The target is an IclR-ED domain-containing protein from Actinomycetes, or possibly one domain of it: MPAHCTSTGKALLAMLTDDELHLLYPDERLIQLTPHSLGTRTELLDAVRTIRSRGFASSKEENEEGVASLAVALASTRSPRLAVNASLPLSRMSSATEQDILTRLVAAAEEIDHLLL

The starting binder is an antibody Fv: VH: DVQLQESGPSLVKPSQTLSLTCSVTGDLLVTLIYSWIRKFPGNRLEYMGYVKPASNTYYNPSLKSRISITRDTSKNQYYLDLNSVTTEDTATYYCANYDLEYWGQGTLVTVSA VL: DIVLTQSPATLSVTPGNSVSLSCRASQSVSNYLHWYQQKSHESPRLLIKYVSESVSGIPSRFSGSGSGTDFTLSINSVETEDFGMYFCQQSKSPPYTFGGGTKLEIK

The predicted pose of the binder on its target:
Amino acid sequence: MPAHCTSTGKALLAMLTDDELHLLYPDERLIQLTPHSLGTRTELLDAVRTIRSRGFASSKEENEEGVASLAVALASTRSPRLAVNASLPLSRMSSATEQDILTRLVAAAEEIDHLLL
Amino acid sequence: DVQLQESGPSLVKPSQTLSLTCSVTGDLLVTLIYSWIRKFPGNRLEYMGYVKPASNTYYNPSLKSRISITRDTSKNQYYLDLNSVTTEDTATYYCANYDLEYWGQGTLVTVSA
Amino acid sequence: DIVLTQSPATLSVTPGNSVSLSCRASQSVSNYLHWYQQKSHESPRLLIKYVSESVSGIPSRFSGSGSGTDFTLSINSVETEDFGMYFCQQSKSPPYTFGGGTKLEIK
Repeated sequence: MPAHCTSTGKALLAMLTDDELHLLYPDERLIQLTPHSLGTRTELLDAVRTIRSRGFASSKEENEEGVASLAVALASTRSPRLAVNASLPLSRMSSATEQDILTRLVAAAEEIDHLLL
Repeated sequence: DVQLQESGPSLVKPSQTLSLTCSVTGDLLVTLIYSWIRKFPGNRLEYMGYVKPASNTYYNPSLKSRISITRDTSKNQYYLDLNSVTTEDTATYYCANYDLEYWGQGTLVTVSA
Repeated sequence: DIVLTQSPATLSVTPGNSVSLSCRASQSVSNYLHWYQQKSHESPRLLIKYVSESVSGIPSRFSGSGSGTDFTLSINSVETEDFGMYFCQQSKSPPYTFGGGTKLEIK
């Protein structure tokens, strides 16, 4: 899976600097798995800016049509870098469901990170 | 809309720990990263630090080891502890989201004997 | 730390006139430069993000320009509610820092 097409991948990419992202994506055009995938490095940098600001990544049909997902990166700097995610049918993703899933992902990330000490 | 509100004591004695709470209500999951900022007399703003999910923190080096920022996810509350305060820590303290778009109303903390 | 220097420290203006406020960074902040307004007894209010991007609910008379180390906030046809403090802030490199502010006051 291309990292820019998944919520987990984008959550991990948001931990990189803009210079590091430019090195990983030297071409402006990106491979798209669906029409909803990010298609340019400019779009990816904008998405990463949003993820850095809000603390989570989302994907709506970017790697598979009809699928939505959310991801939160772990605090651990141990290799490999990790994120927790949840995927569900897009038809089931509402604002209330999103908030509930994000609360649960944060709690899971804190618990897993504690265990990785 | 996210609403943030700081609470805590308005007067703290030198050498004590300043402890503040940021309570978050409204659209809670617009952002998961919260910051503390303070404004000194004379209009100087200082970014103090943030906490990200999984208790990932950043602290301004100017505060060295005196600062702690923590969270209680179940209460949607974020905490600032500043140890060993002096009169130079007198300031208005704000909580905000990561990109500093949503700010609490601020709370003035005076450090005085 | 990246130092942001704002000038002038105080700017007196008659309502209806236009002004420009300067912010200079000690090293490049790329486009990670933001502008805030703070009136007496209020919290800072984000006016412009990423040099020139508009913010919902902010009047269009506020605009930003610049790049790298030199940035400008422009207020076209100043209104009486615009008087107060203006700060620039960089988010390129931690610790994030603020400028010393420009006080906009009635002439």

Binder residues carry H: for the heavy chain or L: for the light, target residues have no prefix, and numbering is sequential along each chain. Every structure and outcome here is computed, and none is measured.

At the site, CDR-H1 lies where helical Ser53 and Arg54 run into the loop residues Gly55 and Phe56. CDR-H2 meets a largely nonpolar patch around Val72, Ala75, Val106 and Ala109, with Glu110 alongside. CDR-H3 rests on Arg52 and Ser53, and the light chain faces Asp18 and Arg49.

## Proline in CDR-H1

H:Val30 only grazes Arg54 and Phe56. True or false: H:Val30→Pro would boost affinity?

False; predicted affinity stays about level, and the starting design remains the current lead. Proline is just as peripheral, which may explain the result, although H:Thr31 loses its hydrogen bond to the Ser53 backbone.

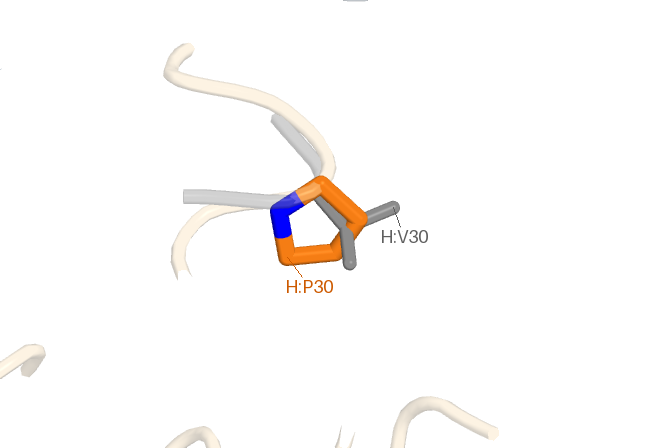
H:Val30→Pro, with the old side chain gray and the new one orange; target residues, blue in close-ups, are too distant to appear here. In every panel, a dashed line is a polar contact in that particular model; the discussion ignores those that don't recur across predictions.

## Smaller side chains

H:Ile33 rests on Arg54 and Gly55, H:Pro53 covers Val72 and Val106, and H:Ser55 brushes Glu110. Does binding survive H:Ile33→Val/H:Pro53→Ser/H:Ser55→Ala intact?

No, it is predicted to weaken. H:Val33 and H:Ala55 make only glancing contacts, H:Ser53 lies against Glu110, and H:Ala54 leaves Ala109. Taking proline off the nonpolar patch is a plausible cause, though this mutant cannot separate the substitutions.

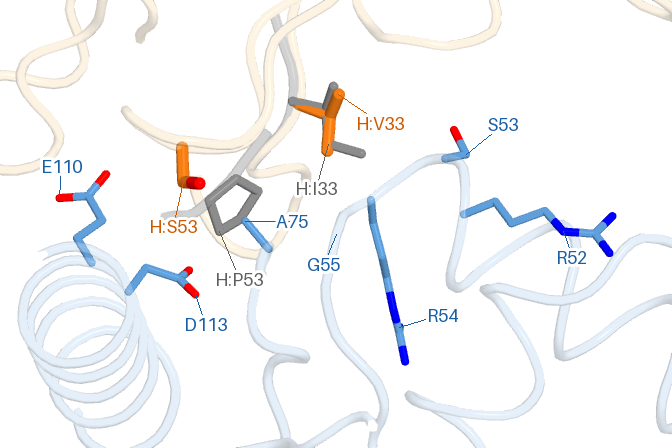
H:Ile33→Val/H:Pro53→Ser, with target residues including Arg54, Gly55 and Glu110.

## Polar changes across the heavy loops

H:Leu32 shares a backbone hydrogen bond with Arg54 and touches Gly55 and Phe56. H:Ala54 meets Ala109 and Glu110, and H:Asp99 hydrogen-bonds to Ser53. Could you say whether H:Leu32→Asp/H:Ala54→Ser/H:Asp99→Glu is favourable?

It is strongly unfavourable in the prediction, and no reliable pose emerges. A charge beside Phe56 could be costly, as could a longer acid at Ser53.

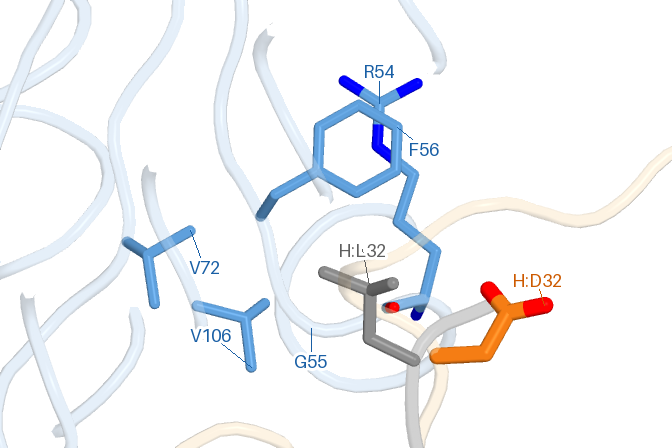
H:Leu32→Asp, laid onto the earlier pose near Arg54, Gly55, Phe56, Val72 and Val106.

## Neighbours in CDR-H1

Return to H:Leu32, on Gly55 and Phe56, and H:Ile33, on Arg54 and Gly55. After H:Leu32→Met/H:Ile33→Val, does the antibody bind more or less avidly?

More avidly, by prediction, and this mutant becomes the current lead. Methionine keeps the backbone bond to Arg54 and spans Phe56 and Val106, while valine stays against Arg54. H:Pro53 gives up Val72, and H:Ala54 gives up Glu110. Methionine's flexible, nonpolar reach may outweigh those losses, but neither substitution is tested alone.

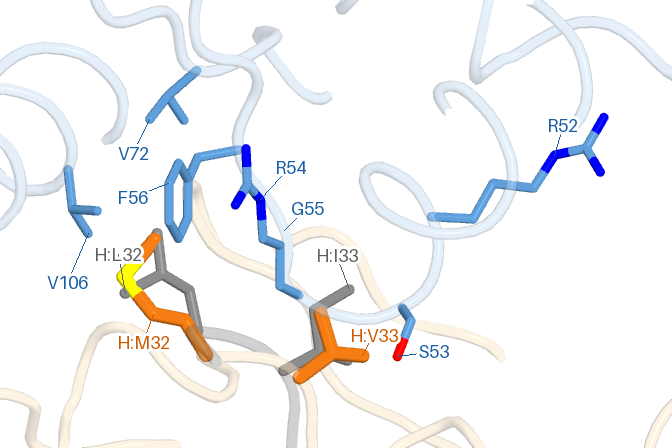
H:Leu32→Met/H:Ile33→Val, with target residues including Arg54, Phe56 and Val106.

## The threonine of CDR-H1

H:Thr31 hydrogen-bonds to the Ser53 backbone and leans on Arg54. Suppose I say H:Thr31→Ala would impair recognition. True?

True, modelled recognition is impaired. Alanine settles on Gly55 and Phe56, while H:Met32 loses Phe56 and H:Leu29 loses Glu98 and Gln99. New contacts, including a salt bridge from L:Lys92 to Asp19, apparently do not compensate. The hydroxyl may steady the loop in this particular pose.

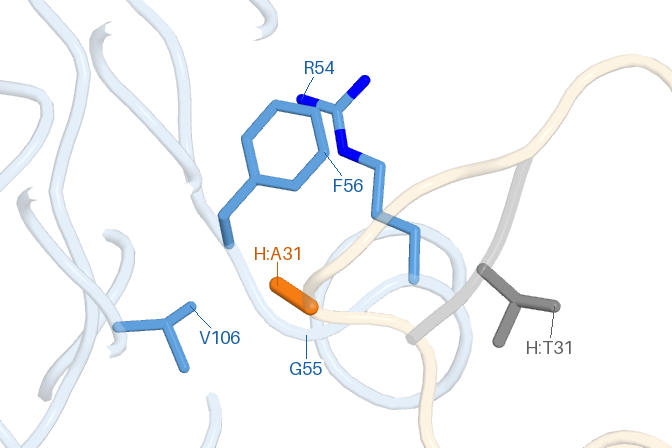
H:Thr31→Ala near Arg54, Gly55, Phe56 and Val106, with the old binder laid onto the new pose.

## Amide to acid in CDR-L1

L:Asn31 hydrogen-bonds to Arg49. True or false: L:Asn31→Asp would boost affinity?

True, predicted affinity goes up, and the substitution joins the current lead. The hydrogen bond becomes a salt bridge, and L:Tyr32 now lies against Arg49 too. Aspartate has nearly the shape of asparagine, so it probably adds attraction to the positive arginine without demanding more room.

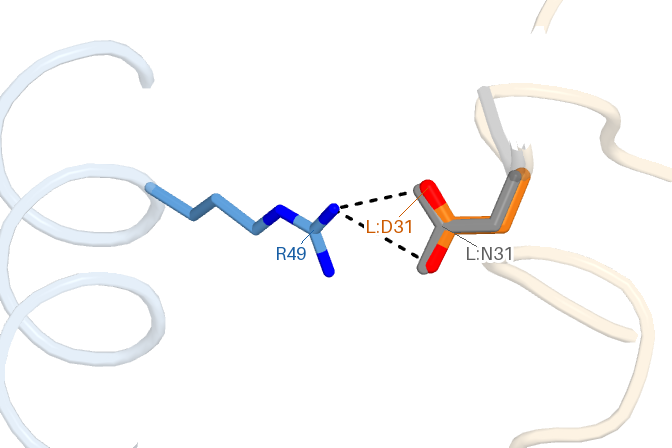
L:Asn31→Asp beside Arg49.

## The aspartate of CDR-H3

H:Asp99 hydrogen-bonds to Ser53. Does binding survive H:Asp99→Gly intact?

No, computed binding weakens sharply, and the antibody cannot be placed with confidence. Glycine removes the hydrogen-bonding side chain and frees the backbone, so both the contact and the loop's shape may suffer.

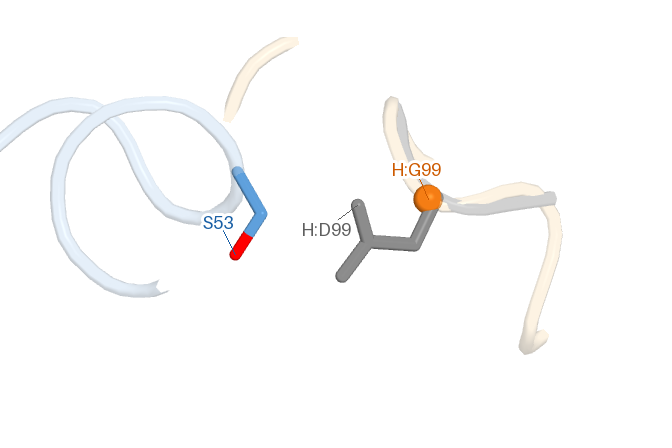
H:Asp99→Gly, laid onto the earlier pose beside Ser53.

## Around Arg49

L:Asp31 pairs with Arg49, and L:Tyr50 of CDR-L2 lies against the same arginine. Would you call L:Asp31→Phe/L:Tyr50→Asp a favourable change?

The prediction is very unfavourable, with no dependable pose. An acid and a ring are still present, but they have traded places, suggesting that Arg49 needs each in a particular position.

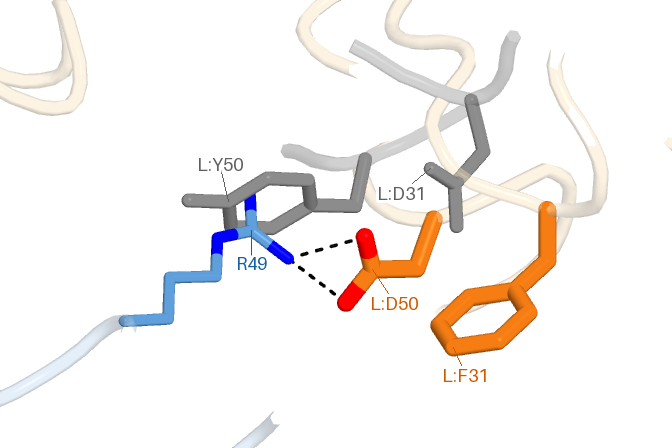
L:Asp31→Phe/L:Tyr50→Asp beside Arg49.

## A serine and two tyrosines

H:Ser55 now hydrogen-bonds to Glu110, H:Tyr98 covers Arg52 and Ser53, and L:Tyr32 hydrogen-bonds to Asp18, Arg49 and Arg52. After H:Ser55→Gly/H:Tyr98→Lys/L:Tyr32→Phe, is binding more or less avid?

Far less avid, the prediction suggests, and no trustworthy pose remains. Each substitution removes a hydroxyl, and lysine would also bring positive charge toward Arg52. Any of these could contribute.

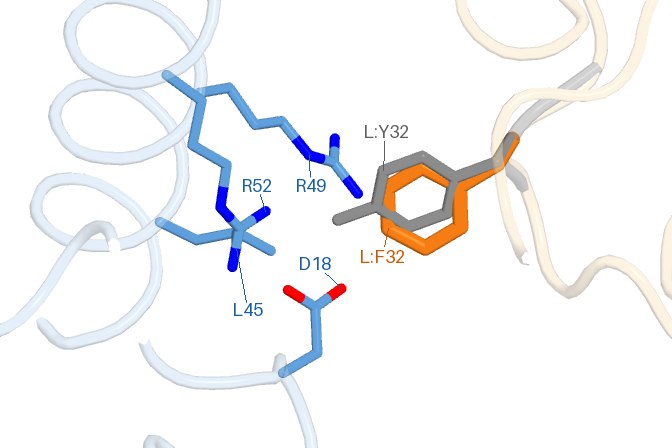
L:Tyr32→Phe, laid onto the earlier pose near Asp18, Leu45, Arg49 and Arg52.

## The first loop of each chain

H:Val33 touches Ser53 and Arg54, while L:Tyr32 bonds to Asp18, Arg49 and Arg52. Is it true that H:Val33→Ile/L:Tyr32→Asp would impair recognition?

True, predicted recognition suffers. Isoleucine meets Arg54 and Gly55, but L:Asp32 finds no lasting partner. L:Asp31 loses its salt bridge and H:Tyr98 loses Arg52, although H:Thr73 gains Thr103 and Val106. Another acid near L:Asp31 and Asp18 may cause repulsion, though the isoleucine's share is unknown.

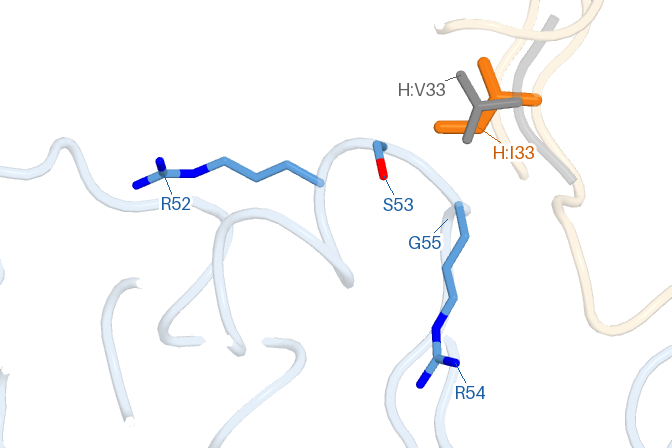
H:Val33→Ile beside Arg52, Ser53, Arg54 and Gly55.

## The proline of CDR-H2

H:Pro53 sits against Gly55 and Val106. True or false: H:Pro53→Asn would raise affinity?

False; expected affinity goes down. Asparagine lies against Glu110, as serine did, and the pose shifts, moving H:Leu29 from Ser95, Glu98 and Gln99 onto Phe56. Both polar replacements leave Val106, suggesting that a rigid, nonpolar ring suits this spot.

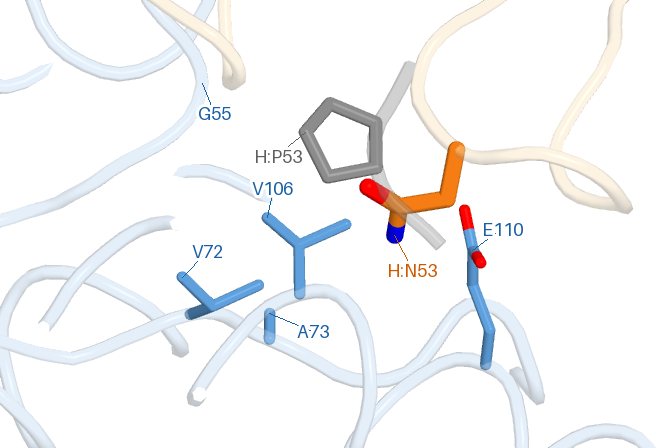
H:Pro53→Asn with Gly55, Val72, Ala73, Val106 and Glu110.

## Larger rings

H:Leu29 touches Ser95, Glu98 and Gln99, H:Ser55 bonds to Glu110, and L:Tyr32 bonds to Asp18, Arg49 and Arg52. Does binding come through H:Leu29→Ile/H:Ser55→Tyr/L:Tyr32→Trp intact?

No, modelled binding weakens greatly. In a shifted pose, isoleucine meets Phe56 and the new tyrosine meets Glu110 and His114. Tryptophan touches both arginines but hydrogen-bonds only to Asp18. H:Met32 loses Phe56 and Leu102, so the added bulk may be displacing useful packing.

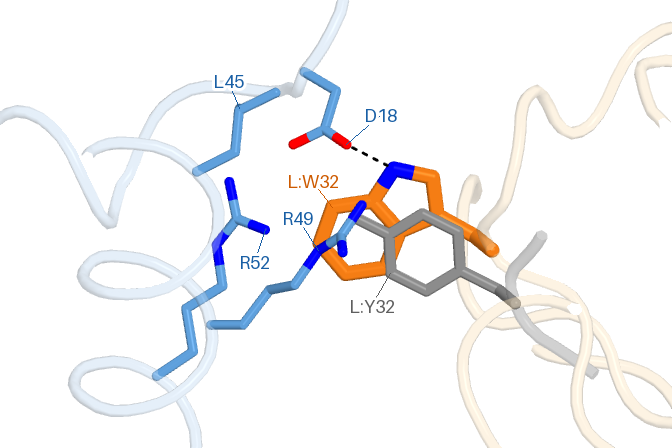
L:Tyr32→Trp with Asp18, Leu45, Arg49 and Arg52.

## Moving charges

H:Leu28 skims Gln99, H:Asp99 bonds to Ser53, and L:Tyr50 rests on Arg49. May I ask whether H:Leu28→Tyr/H:Asp99→His/L:Tyr50→Glu favours binding?

No, it is predicted to be highly unfavourable, and the pose is uncertain. Earlier mutants replacing H:Asp99 or L:Tyr50 behave similarly, which makes those substitutions the likelier causes.

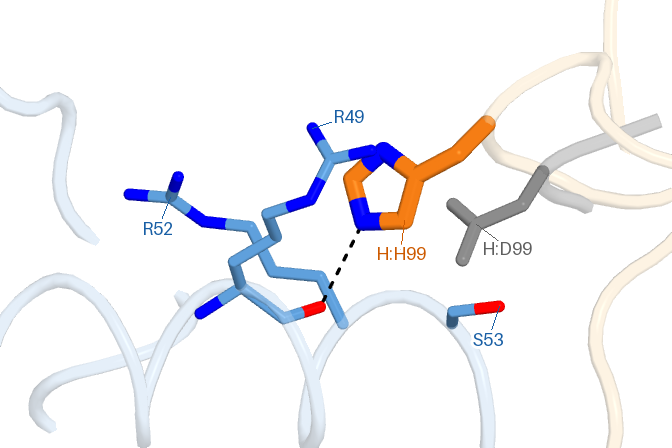
H:Asp99→His beside Arg49, Arg52 and Ser53.

## Proline, glycine and glutamine

H:Val30 grazes Arg54, H:Asn56 touches Ala75, and L:Tyr32 holds its hydrogen bonds to Asp18, Arg49 and Arg52. After H:Val30→Pro/H:Asn56→Gly/L:Tyr32→Gln, does the antibody bind more or less avidly?

More avidly, according to the computation, and this mutant becomes the current lead. Glycine and glutamine scarcely reach the target, but the pose shifts and proline settles on Leu102 and Thr103. The H:Leu28 backbone bonds to Gln99, H:Leu29 moves onto Phe56, and H:Thr31 bonds to the Arg54 backbone. Reseating CDR-H1 may repay the lost tyrosine contacts. Proline alone is neutral in the starting design, so the credit stays with the combination.

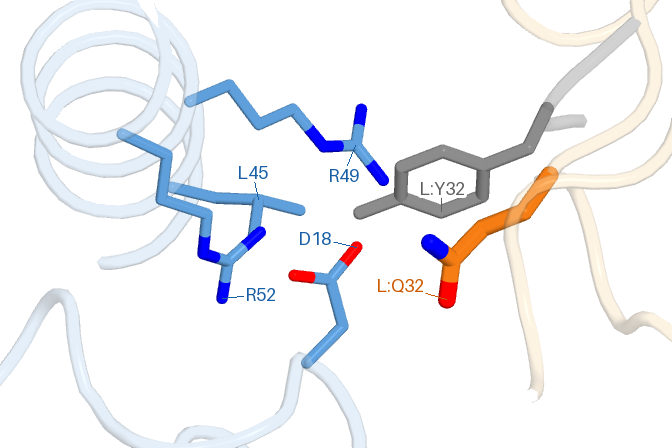
L:Tyr32→Gln with Asp18, Leu45, Arg49 and Arg52.

## CDR-H1 with CDR-L3

H:Leu28 bonds through its backbone to Gln99, and L:Lys92 forms a salt bridge with Asp19. H:Thr31 bonds to the Arg54 backbone and touches Gly55, Phe56 and Leu102. Suppose I claim H:Leu28→Phe/H:Thr31→Ala/L:Lys92→His would impair recognition. True?

Not true; predicted recognition stays roughly steady, and the current lead stands. Phenylalanine brushes Gln99, alanine keeps Gly55 and Phe56, and histidine hydrogen-bonds to Asp19. The alanine that was costly earlier is tolerated here, perhaps because the new pose depends less on the hydroxyl, or because its companions compensate.

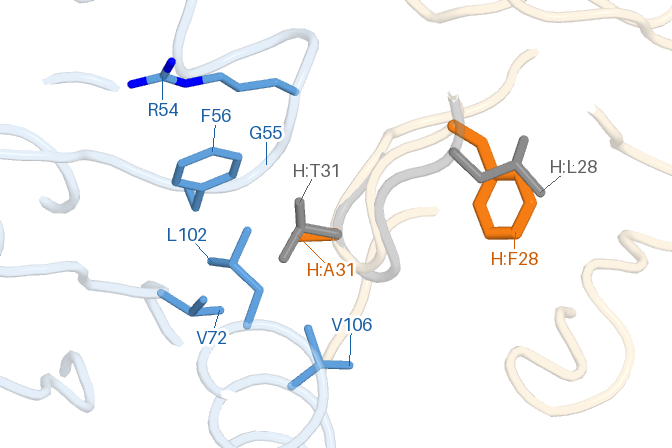
H:Leu28→Phe/H:Thr31→Ala, with target residues including Arg54, Gly55, Phe56 and Leu102.

## The tyrosine of CDR-H3

H:Tyr98 lies across Arg52 and Ser53. True or false: H:Tyr98→Gly would boost affinity?

False; computed affinity falls steeply. Glycine hardly reaches Ser53, and the pose moves. H:Pro30 loses Thr103 and H:Thr31 loses its bond to Arg54, although H:Met32 gains Phe56 and Val106. The broad ring probably braces the antibody against this helix.

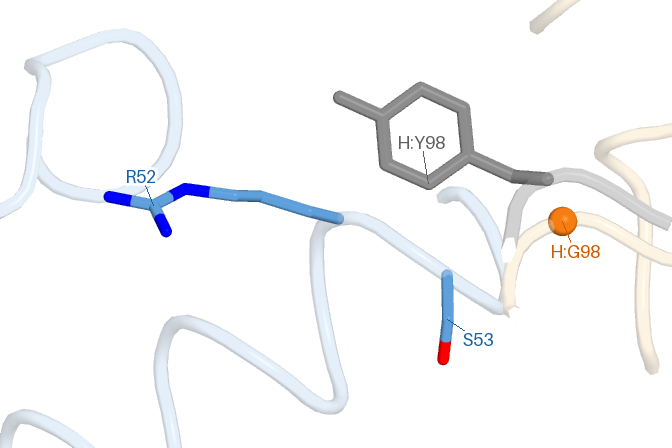
H:Tyr98→Gly beside Arg52 and Ser53.

## Leucine to phenylalanine

H:Leu28 offers Gln99 a backbone hydrogen bond. Does binding survive H:Leu28→Phe on its own?

Yes, essentially intact in the prediction, and the current lead is retained. The bond gives way to a faint contact with Gln99, suggesting that it contributes little.

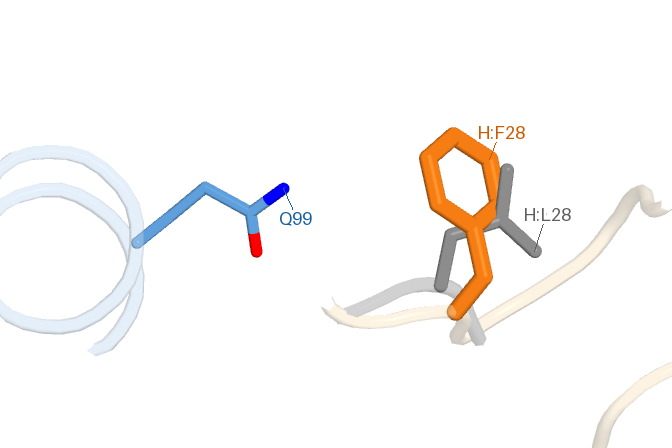
H:Leu28→Phe beside Gln99.

## A valine in CDR-L2

L:Val55 has no consistent contact with the target. Could you say whether L:Val55→Leu is favourable?

It is predicted to be neutral and is not carried forward. Leucine also stays clear of the target, which probably explains the result, although H:Leu29 loses its contact with Phe56.

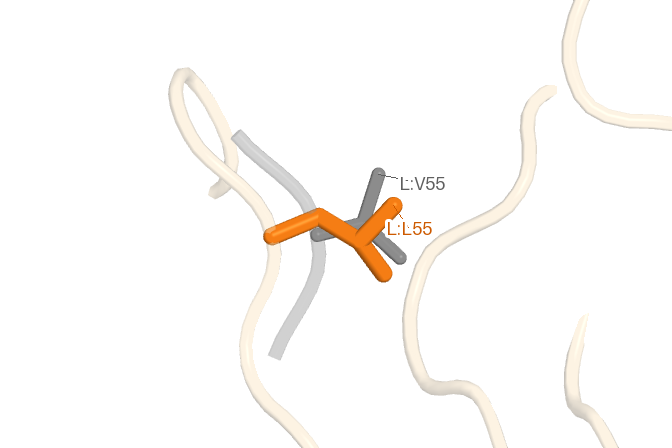
L:Val55→Leu, with no target residue near enough to show.

## What the target asks for

The best design carries H:Val30→Pro/H:Leu32→Met/H:Ile33→Val/H:Asn56→Gly/L:Asn31→Asp/L:Tyr32→Gln. Its interface is modelled with confidence, and it is predicted to bind far better than the start.

Its sequence is: VH: DVQLQESGPSLVKPSQTLSLTCSVTGDLLPTMVYSWIRKFPGNRLEYMGYVKPASGTYYNPSLKSRISITRDTSKNQYYLDLNSVTTEDTATYYCANYDLEYWGQGTLVTVSA VL: DIVLTQSPATLSVTPGNSVSLSCRASQSVSDQLHWYQQKSHESPRLLIKYVSESVSGIPSRFSGSGSGTDFTLSINSVETEDFGMYFCQQSKSPPYTFGGGTKLEIK

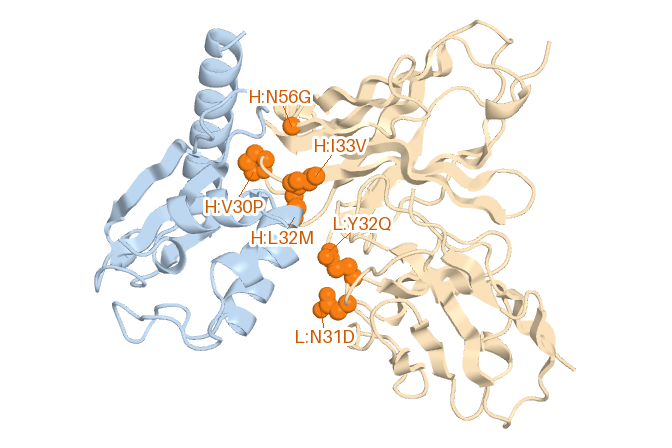
The final complex, with the target pale blue, the binder pale orange and side chains that differ from the start as orange spheres.

The predictions favour a CDR-H1 that pairs backbone to backbone with the target, H:Met32 with Arg54 and H:Val33 with Ser53. Nonpolar side chains flank this pairing: H:Leu29 on Phe56, H:Pro30 on Leu102 and Thr103, and H:Pro53 on Val106. The nearby acids take polar partners, H:Arg71 for Glu110 and H:Ser55 for Asp113, though no mutant isolates either.

The clearest preferences are for the ring of H:Tyr98 over Arg52 and Ser53, and the short acid of H:Asp99 bonded to Ser53. Arg49 favours an acid at L:Asp31 and, less certainly, a ring at L:Tyr50. There is room for variation at H:Leu28, L:Val55 and probably L:Lys92.

The predictions discourage glycine in place of either CDR-H3 anchor and polar replacements for H:Pro53. On the weaker evidence of combined substitutions, they also discourage acids in place of H:Met32, L:Gln32 or L:Tyr50. Hydrogen bonds such as those of H:Thr31 and the original L:Tyr32 appear to matter in one setting and be dispensable in another, so judge them afresh whenever the pose moves.